# A nanobody against an AraC-type domain from a Chloroflexota bacterium

The starting design was a nanobody modelled against an AraC-type arabinose-binding/dimerisation domain-containing protein from a Chloroflexota bacterium. All structures and binding effects here are model predictions, not experimental findings.

Target sequence: MEHEEPKRRQPEERFAGSEHLFDLLASADGLRKEAEPARQGHRQITLFHHGGLSVVLFDFEAGGRLSDHSADGVVAIQTIGGMIDVATREATRELPAGSLLVLEPNVVHEVVARAPSQMLLTVHLRHD

Starting nanobody: EVQLVESGGGLVQAGGSLRLSCVASGITLEYDDLAWYRQPPGNERDWVATIIVAFTESADSVKGRFTVSRDNAKNTLYLQMNSLEPEDTATYYCWDDDGGIWGQGTLVTVSS

The predicted pose of the binder on its target:
């Protein structure tokens, strides 16, 4: 039986160093080309983590969705390309490319992509 | 050298509970996208639940009954299964999306 390399660099390697520059569209293209099927039409990678801060890139197929979820921290949602809808208890909001939505801690939300889309999610979790 | 090893499976009566564990070696799971899948006898492998950073998703068939969690200090992914039903009978696998790695599976049998 052969040893397999991880399909991505380990988090310790990815997060090493003091400066991190990302090409988000190239990274999303890499996600889109991964061999494993997308779950509910999405793939993701944590690009960066330090302390309670995480930066996560999502690549969505058309009709892909990220089911109801929340975080114990502030969530910033940015549409990098395409069109996503973000539904909360108060409203469903359209987020075309260039949109930014910020949610207070514990706001439950669902994301649905209308078209192939890229979303950047930044989370600052409370550490208690 | 890189392995995911599931445990905690077994025979349980309907309405019962089990906690599955998936211990990783050769990789660090801390911020990986981690999931549980299951393969019922004679069927295809189905997604069960995912943990991404600090939030989770679950398939509709298990929502409210199954909870996925992670202990980074132990490099372990968990699946707490409550209110088990005979249709939950399957081999359960953990999946590390960052590593591209499946575990070997643990069998759960739920009797009437």
């Amino acid at each position: 039986m052969e040893h397999e390399e991880p399909k991505r660099r380990q988090p310790e390697e990815r997060f090493a160093g003091s400066e991190h520059l990302f090409d988000l569209l190239a990274s999303a293209d890499g996600l889109r080309k991964e061999a494993e099927p997308a779950r509910q039409g999405h793939r993701q990678i944590t690009l960066f983590h330090h302390g309670g801060l995480s930066v996560v890139l999502f690549d969505f197929e058309a009709g892909g969705r990220l089911s109801d979820h929340s975080a114990d921290g502030v969530v910033a949602i940015q549409t990098i390309g395409g069109m996503i809808d973000v539904a909360t208890r108060e409203a469903t909001r359209e987020l075309p490319a260039g949109s930014l939505l910020v949610l207070e801690p514990n706001v439950v939300h669902e994301v649905v992509a209308r078209a192939p889309s890229q979303m950047l999610l930044t989370v600052h979790l409370r550490h208690d | 050298e890189v392995q995911l090893v599931e445990s905690g499976g077994g025979l349980v009566q309907a309405g019962g509970s089990l906690r599955l564990s998936c211990v990783a070696s050769g990789i660090t799971l801390e911020y990986d996208d981690l999931a549980w899948y299951r393969q019922p006898p004679g069927n295809e492998r189905d997604w069960v639940a995912t943990i991404i950073v600090a939030f989770t998703e679950s398939a509709d068939s298990v929502k409210g009954r199954f909870t996925v969690s992670r202990d980074n200090a132990k490099n372990t992914l968990y699946l707490q299964m409550n209110s088990l039903e005979p249709e939950d009978t399957a081999t359960y696998y953990c999946w590390d999306d960052d590593g591209g790695i499946w575990g070997q599976g643990t069998l759960v049998t739920v009797s009437s």

Residues are numbered sequentially along each chain, without an antibody scheme. In CDR1, Y31 rested against target F15 and H49, and D33 formed a salt bridge with target R39. CDR2 lay across the target's strands and adjoining loops, with F55 against target H69 and E57 hydrogen-bonded to target Q40, H42 and S67. In CDR3, D97 and D98 paired with the target's basic K7, R8 and R14.

Each candidate was compared with its parent sequence, the best design up to that point, and only improvements were carried forward.

## F55→G + G100→S

This candidate was predicted to destabilize binding. Glycine lacked the ring that had lain against target H69, while S100 gained a hydrogen bond to the backbone of target E5. Lost packing was a plausible cause, although neither mutation was tested alone.

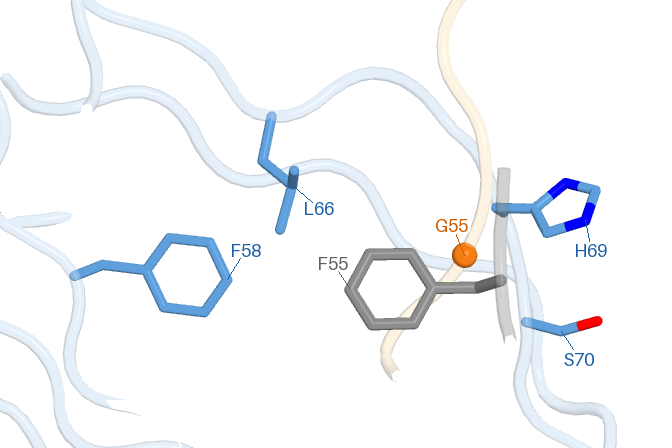
F55→G near target H69 and S70, with the old side chain gray, the new residue orange and target residues blue. Only one of the repeated predictions is pictured each time, with dashes for its possible hydrogen bonds; the text goes by what most predictions agree on, which may be fewer bonds.

## T28→S

The T28→S variant was modelled as a roughly equivalent binder. Serine kept a hydroxyl but lost threonine's hydrogen bond to target E12, suggesting that this bond contributed little.

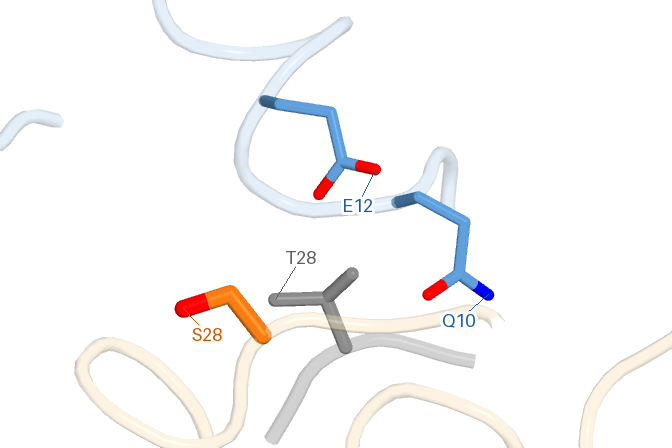
T28→S beside target Q10 and E12.

## E57→D

For E57→D, predicted binding held about steady. The shorter acid lost the hydrogen bond to target Q40 but still reached target H42, L66 and S67, which apparently sufficed.

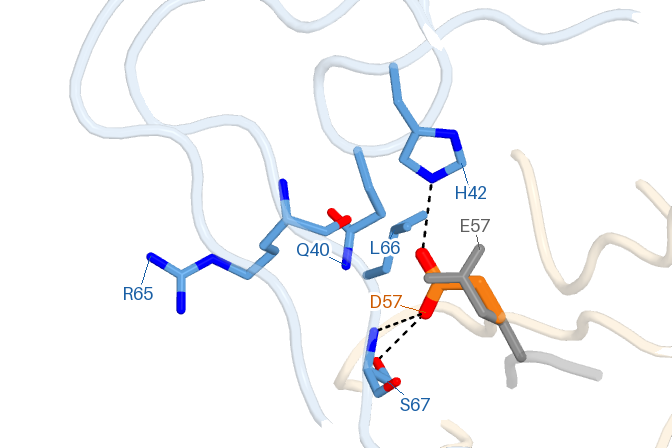
E57→D among target Q40, H42, L66 and S67.

## I27→L

After I27→L, the computed affinity was much the same. Isoleucine had leaned on target Q10, whereas its isomer only grazed it, so that contact was probably peripheral.

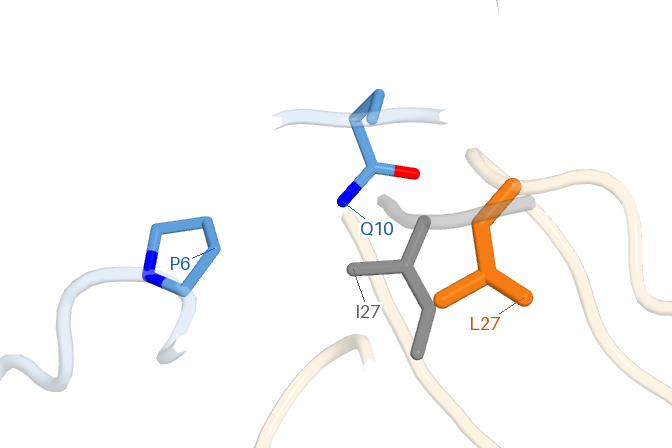
I27→L near target P6 and Q10.

## F55→S

With F55→S, predicted affinity fell steeply. Serine still touched target H69 and added a hydrogen bond to the backbone of target S70. A small polar group seemed a poor substitute for the ring's broad nonpolar surface.

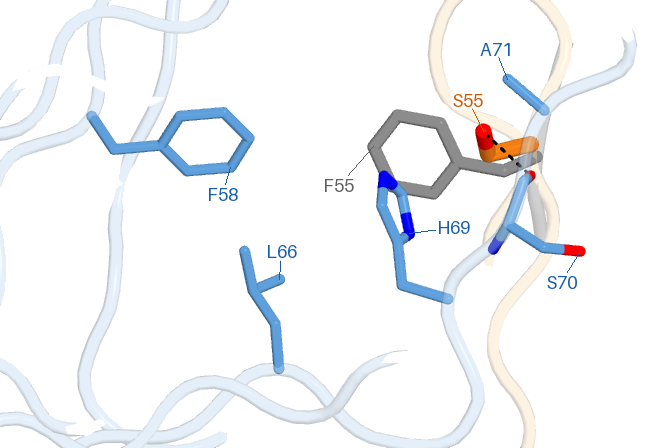
F55→S beside target H69, S70 and A71.

## D98→S

This mutation was computed to be about neutral for binding. Salt bridges to target R8 and R14 gave way to a hydrogen bond with the latter. Backbone bonds to target K7 and R8 survived and may have mattered more than the charge.

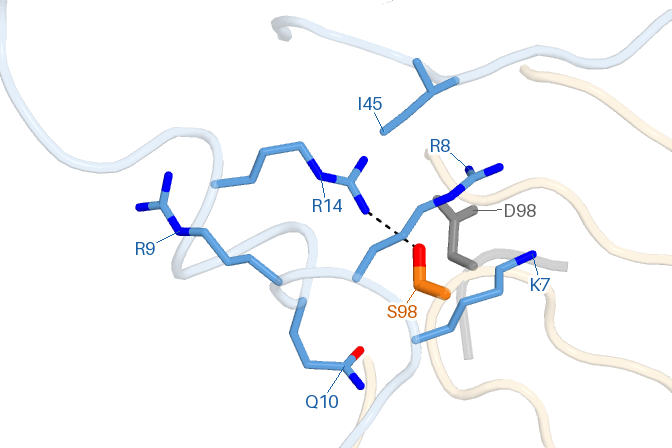
D98→S with target K7, R8 and R14.

## T28→E + F55→S + E57→R

This candidate was modelled as a severely impaired binder. It could not be placed reliably, so the fate of the contacts with target E12, H69 and H42 was unknown. F55→S had been very costly alone and could have accounted for the result.

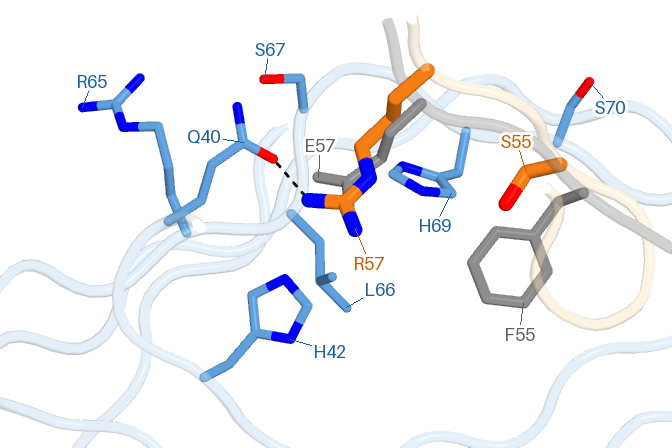
E57→R and F55→S with target H42, L66, S67 and H69.

## T50→Q

For T50→Q, predicted binding was higher. Glutamine kept threonine's hydrogen bond to target R39 and, being longer, also lay against that residue. Elsewhere, binder V53 met target V56, and binder D97 lost both a salt bridge and its proximity to the like-charged target E34, so the benefit may have been partly indirect. This candidate became the parent sequence.

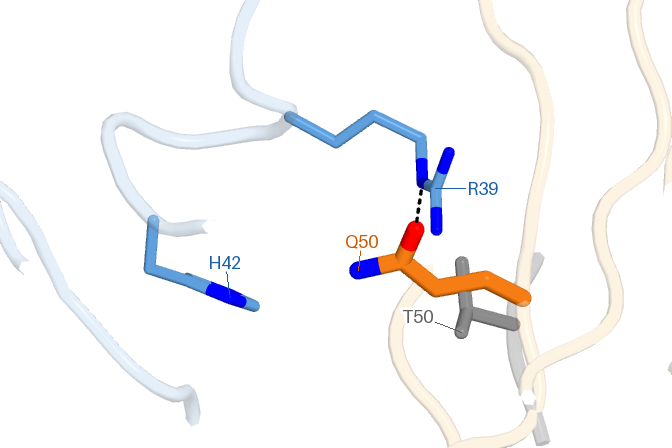
T50→Q beside target R39 and H42.

## Y31→N + F55→I + E57→W

After these mutations, the computed affinity was higher, and the pose shifted. Like glutamate, W57 hydrogen-bonded to target H42 and touched target L66, but its indole also pressed against target H42, Q44 and F58. I55 kept nonpolar contact with target H69 and A71. N31 stayed on target F15, leaving target H49 and T46 for P11.

Tryptophan's wider packing was a plausible contributor, but no mutation was isolated. All three entered the parent sequence.

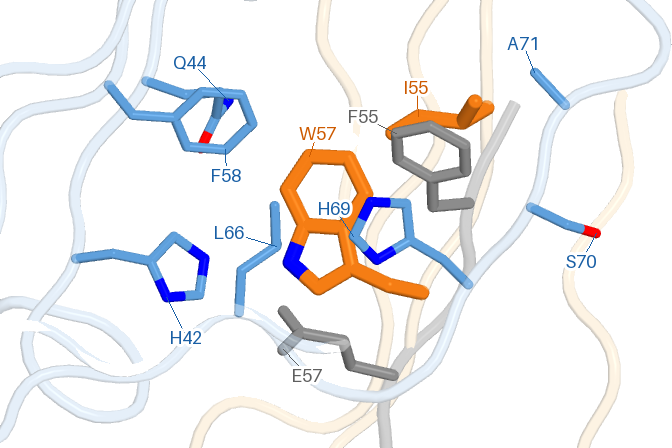
E57→W and F55→I among target H42, Q44, F58, L66 and H69.

## N31→S + D33→L + I52→E

With this combination, predicted affinity dropped sharply, and no dependable pose emerged. In the parent sequence, D33 had paired with target R8 and hydrogen-bonded to target T46, while I52 lay on target V56. Making a polar contact greasy and a greasy contact charged probably mismatched both sites, though N31→S may have contributed.

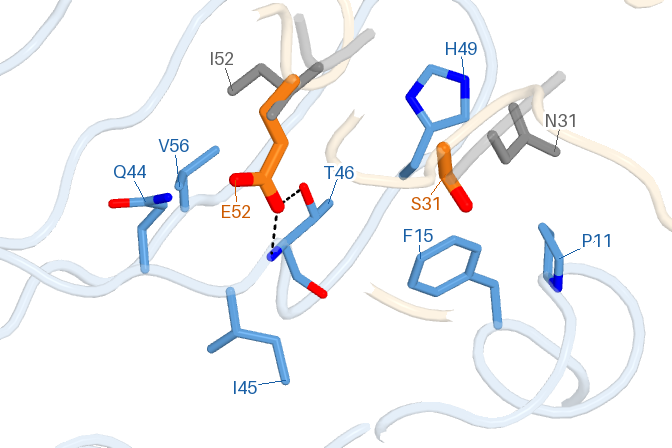
N31→S and I52→E with target P11, F15 and V56.

## D32→L + V53→P

This pair was predicted to stabilize binding. The partners were unchanged: target P11 for position 32 and target H49 for position 53. Leucine may have suited the target's nonpolar proline better than aspartate did, and binder P53 may have stiffened CDR2. Both mutations joined the parent sequence.

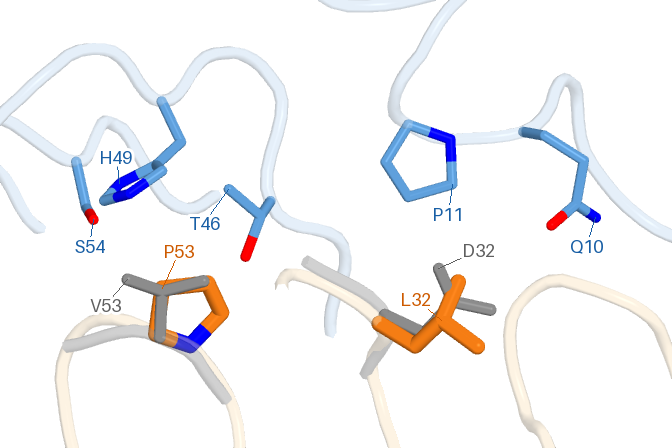
V53→P and D32→L near target H49 and P11.

## I27→L + I52→Y + G99→F

This variant was a much poorer binder in the model. Y52 touched target Q44 instead of V56, and F99 met target P6 and Q10 but lost glycine's backbone bond to target K7. L27 remained marginal and had been tolerated earlier, which cast suspicion on the bulky aromatics.

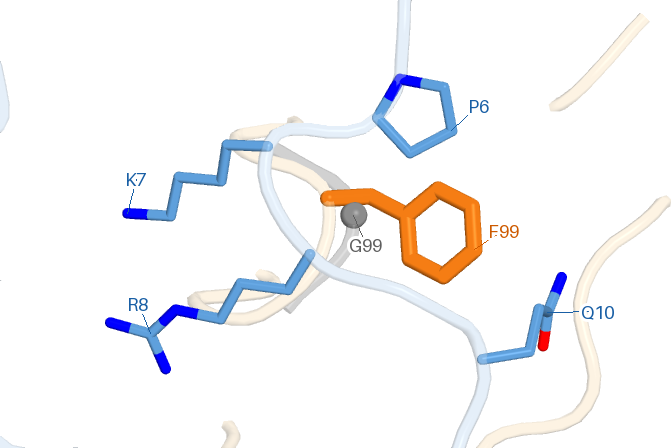
G99→F beside target P6, K7 and Q10.

## P53→V + A54→R + I55→M

For this candidate, predicted binding was lower. V53 stayed on target H49, but R54 left target V123 for L125 and the R126 backbone. M55 exchanged target H69 and A71 for L121 and V123. The new contacts apparently did not repay the combined losses.

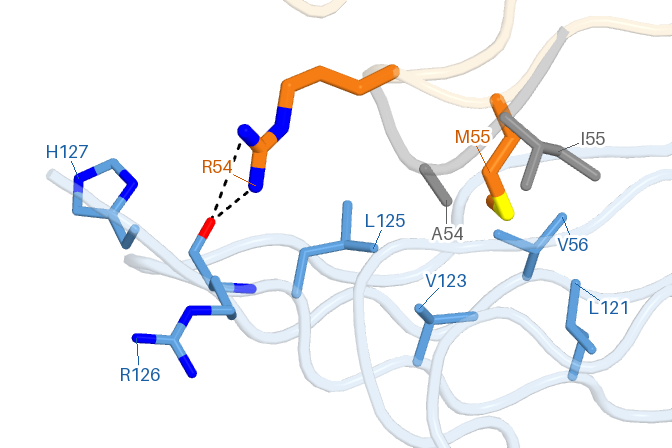
A54→R and I55→M near target L121, V123, L125 and R126, with the old binder laid onto the new pose.

## D33→H + Q50→S + A59→I

After these mutations, the computed affinity was far lower. H33 hydrogen-bonded to target T46 but lost aspartate's salt bridge to target R8. S50 lacked even glutamine's slight contact with target R39, and position 59 still only brushed target Q40. The missing charge pair was one likely cause.

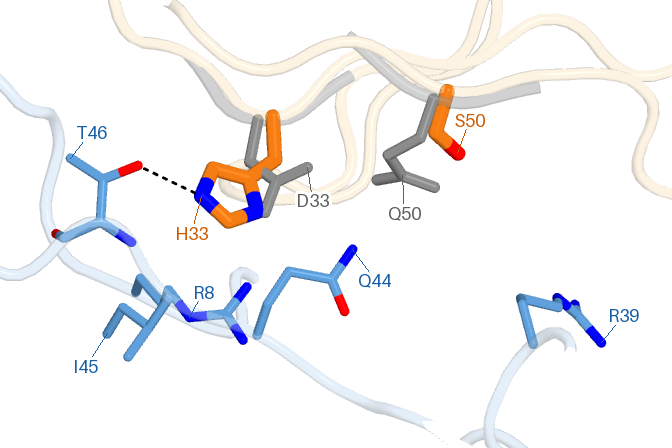
D33→H and Q50→S among target R8, R39, Q44 and T46.

## W57→H + I101→A

With this pair, predicted affinity declined. H57 hydrogen-bonded to target H42 and Q44 and touched target L66, but its smaller ring no longer reached target F58. Position 101 had no lasting target contact in either form, so reduced packing at 57 was the likelier explanation.

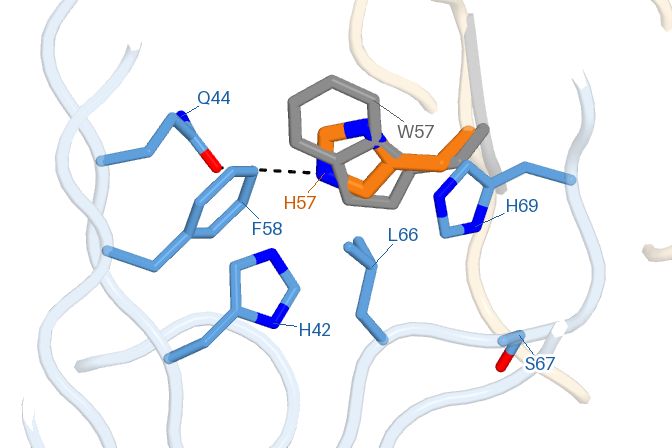
W57→H among target H42, Q44, F58 and L66.

## P53→V

Alone, this reversion was predicted to be strongly destabilizing for binding. The pose shifted, position 53 moved from target H49 to S54 and V123, and binder D33 lost its salt bridge to target R8. Proline's constrained backbone may have helped hold the pose. Valine had stayed on target H49 in other candidates, however, so its effect seemed to depend on context.

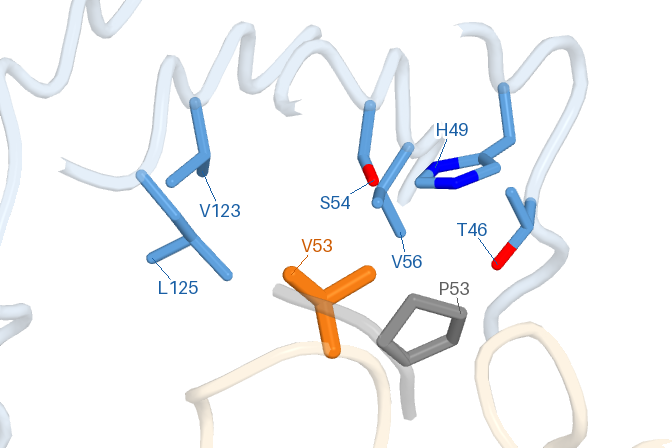
P53→V near target H49, S54 and V123.

## The resulting design

The best design carried Y31→N + D32→L + T50→Q + V53→P + F55→I + E57→W. It was predicted to bind far better than the start, with a confidently modelled interface.

Final sequence: EVQLVESGGGLVQAGGSLRLSCVASGITLENLDLAWYRQPPGNERDWVAQIIPAITWSADSVKGRFTVSRDNAKNTLYLQMNSLEPEDTATYYCWDDDGGIWGQGTLVTVSS

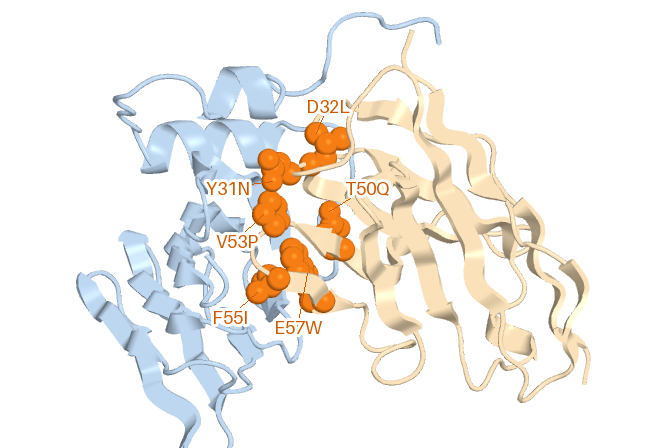
The final complex, with the target pale blue, the binder pale orange and side chains that differ from the start as orange spheres.

## What the predictions favored

The predictions favored a largely nonpolar CDR2: isoleucine at 52 against target V56, proline at 53 against target H49, isoleucine or phenylalanine at 55 beside target H69, and tryptophan at 57 spanning target H42, Q44, F58 and L66. They also favored glutamine at 50, aspartate at 33 facing target R8, and a CDR3 backbone, including G99, paired with target K7 and R8. Single mutations supported Q50, P53 and a sizeable hydrophobe at 55, while the other preferences were inferred mainly from combinations.

Binder positions 27, 28 and 98 tolerated the single substitutions tried. The clearest changes to avoid were serine at 55 and a return to valine at 53. Less certainly, the predictions disfavored removing the acid at 33, shrinking the ring at 57, placing charge or an aromatic at 52, and adding bulk at 99.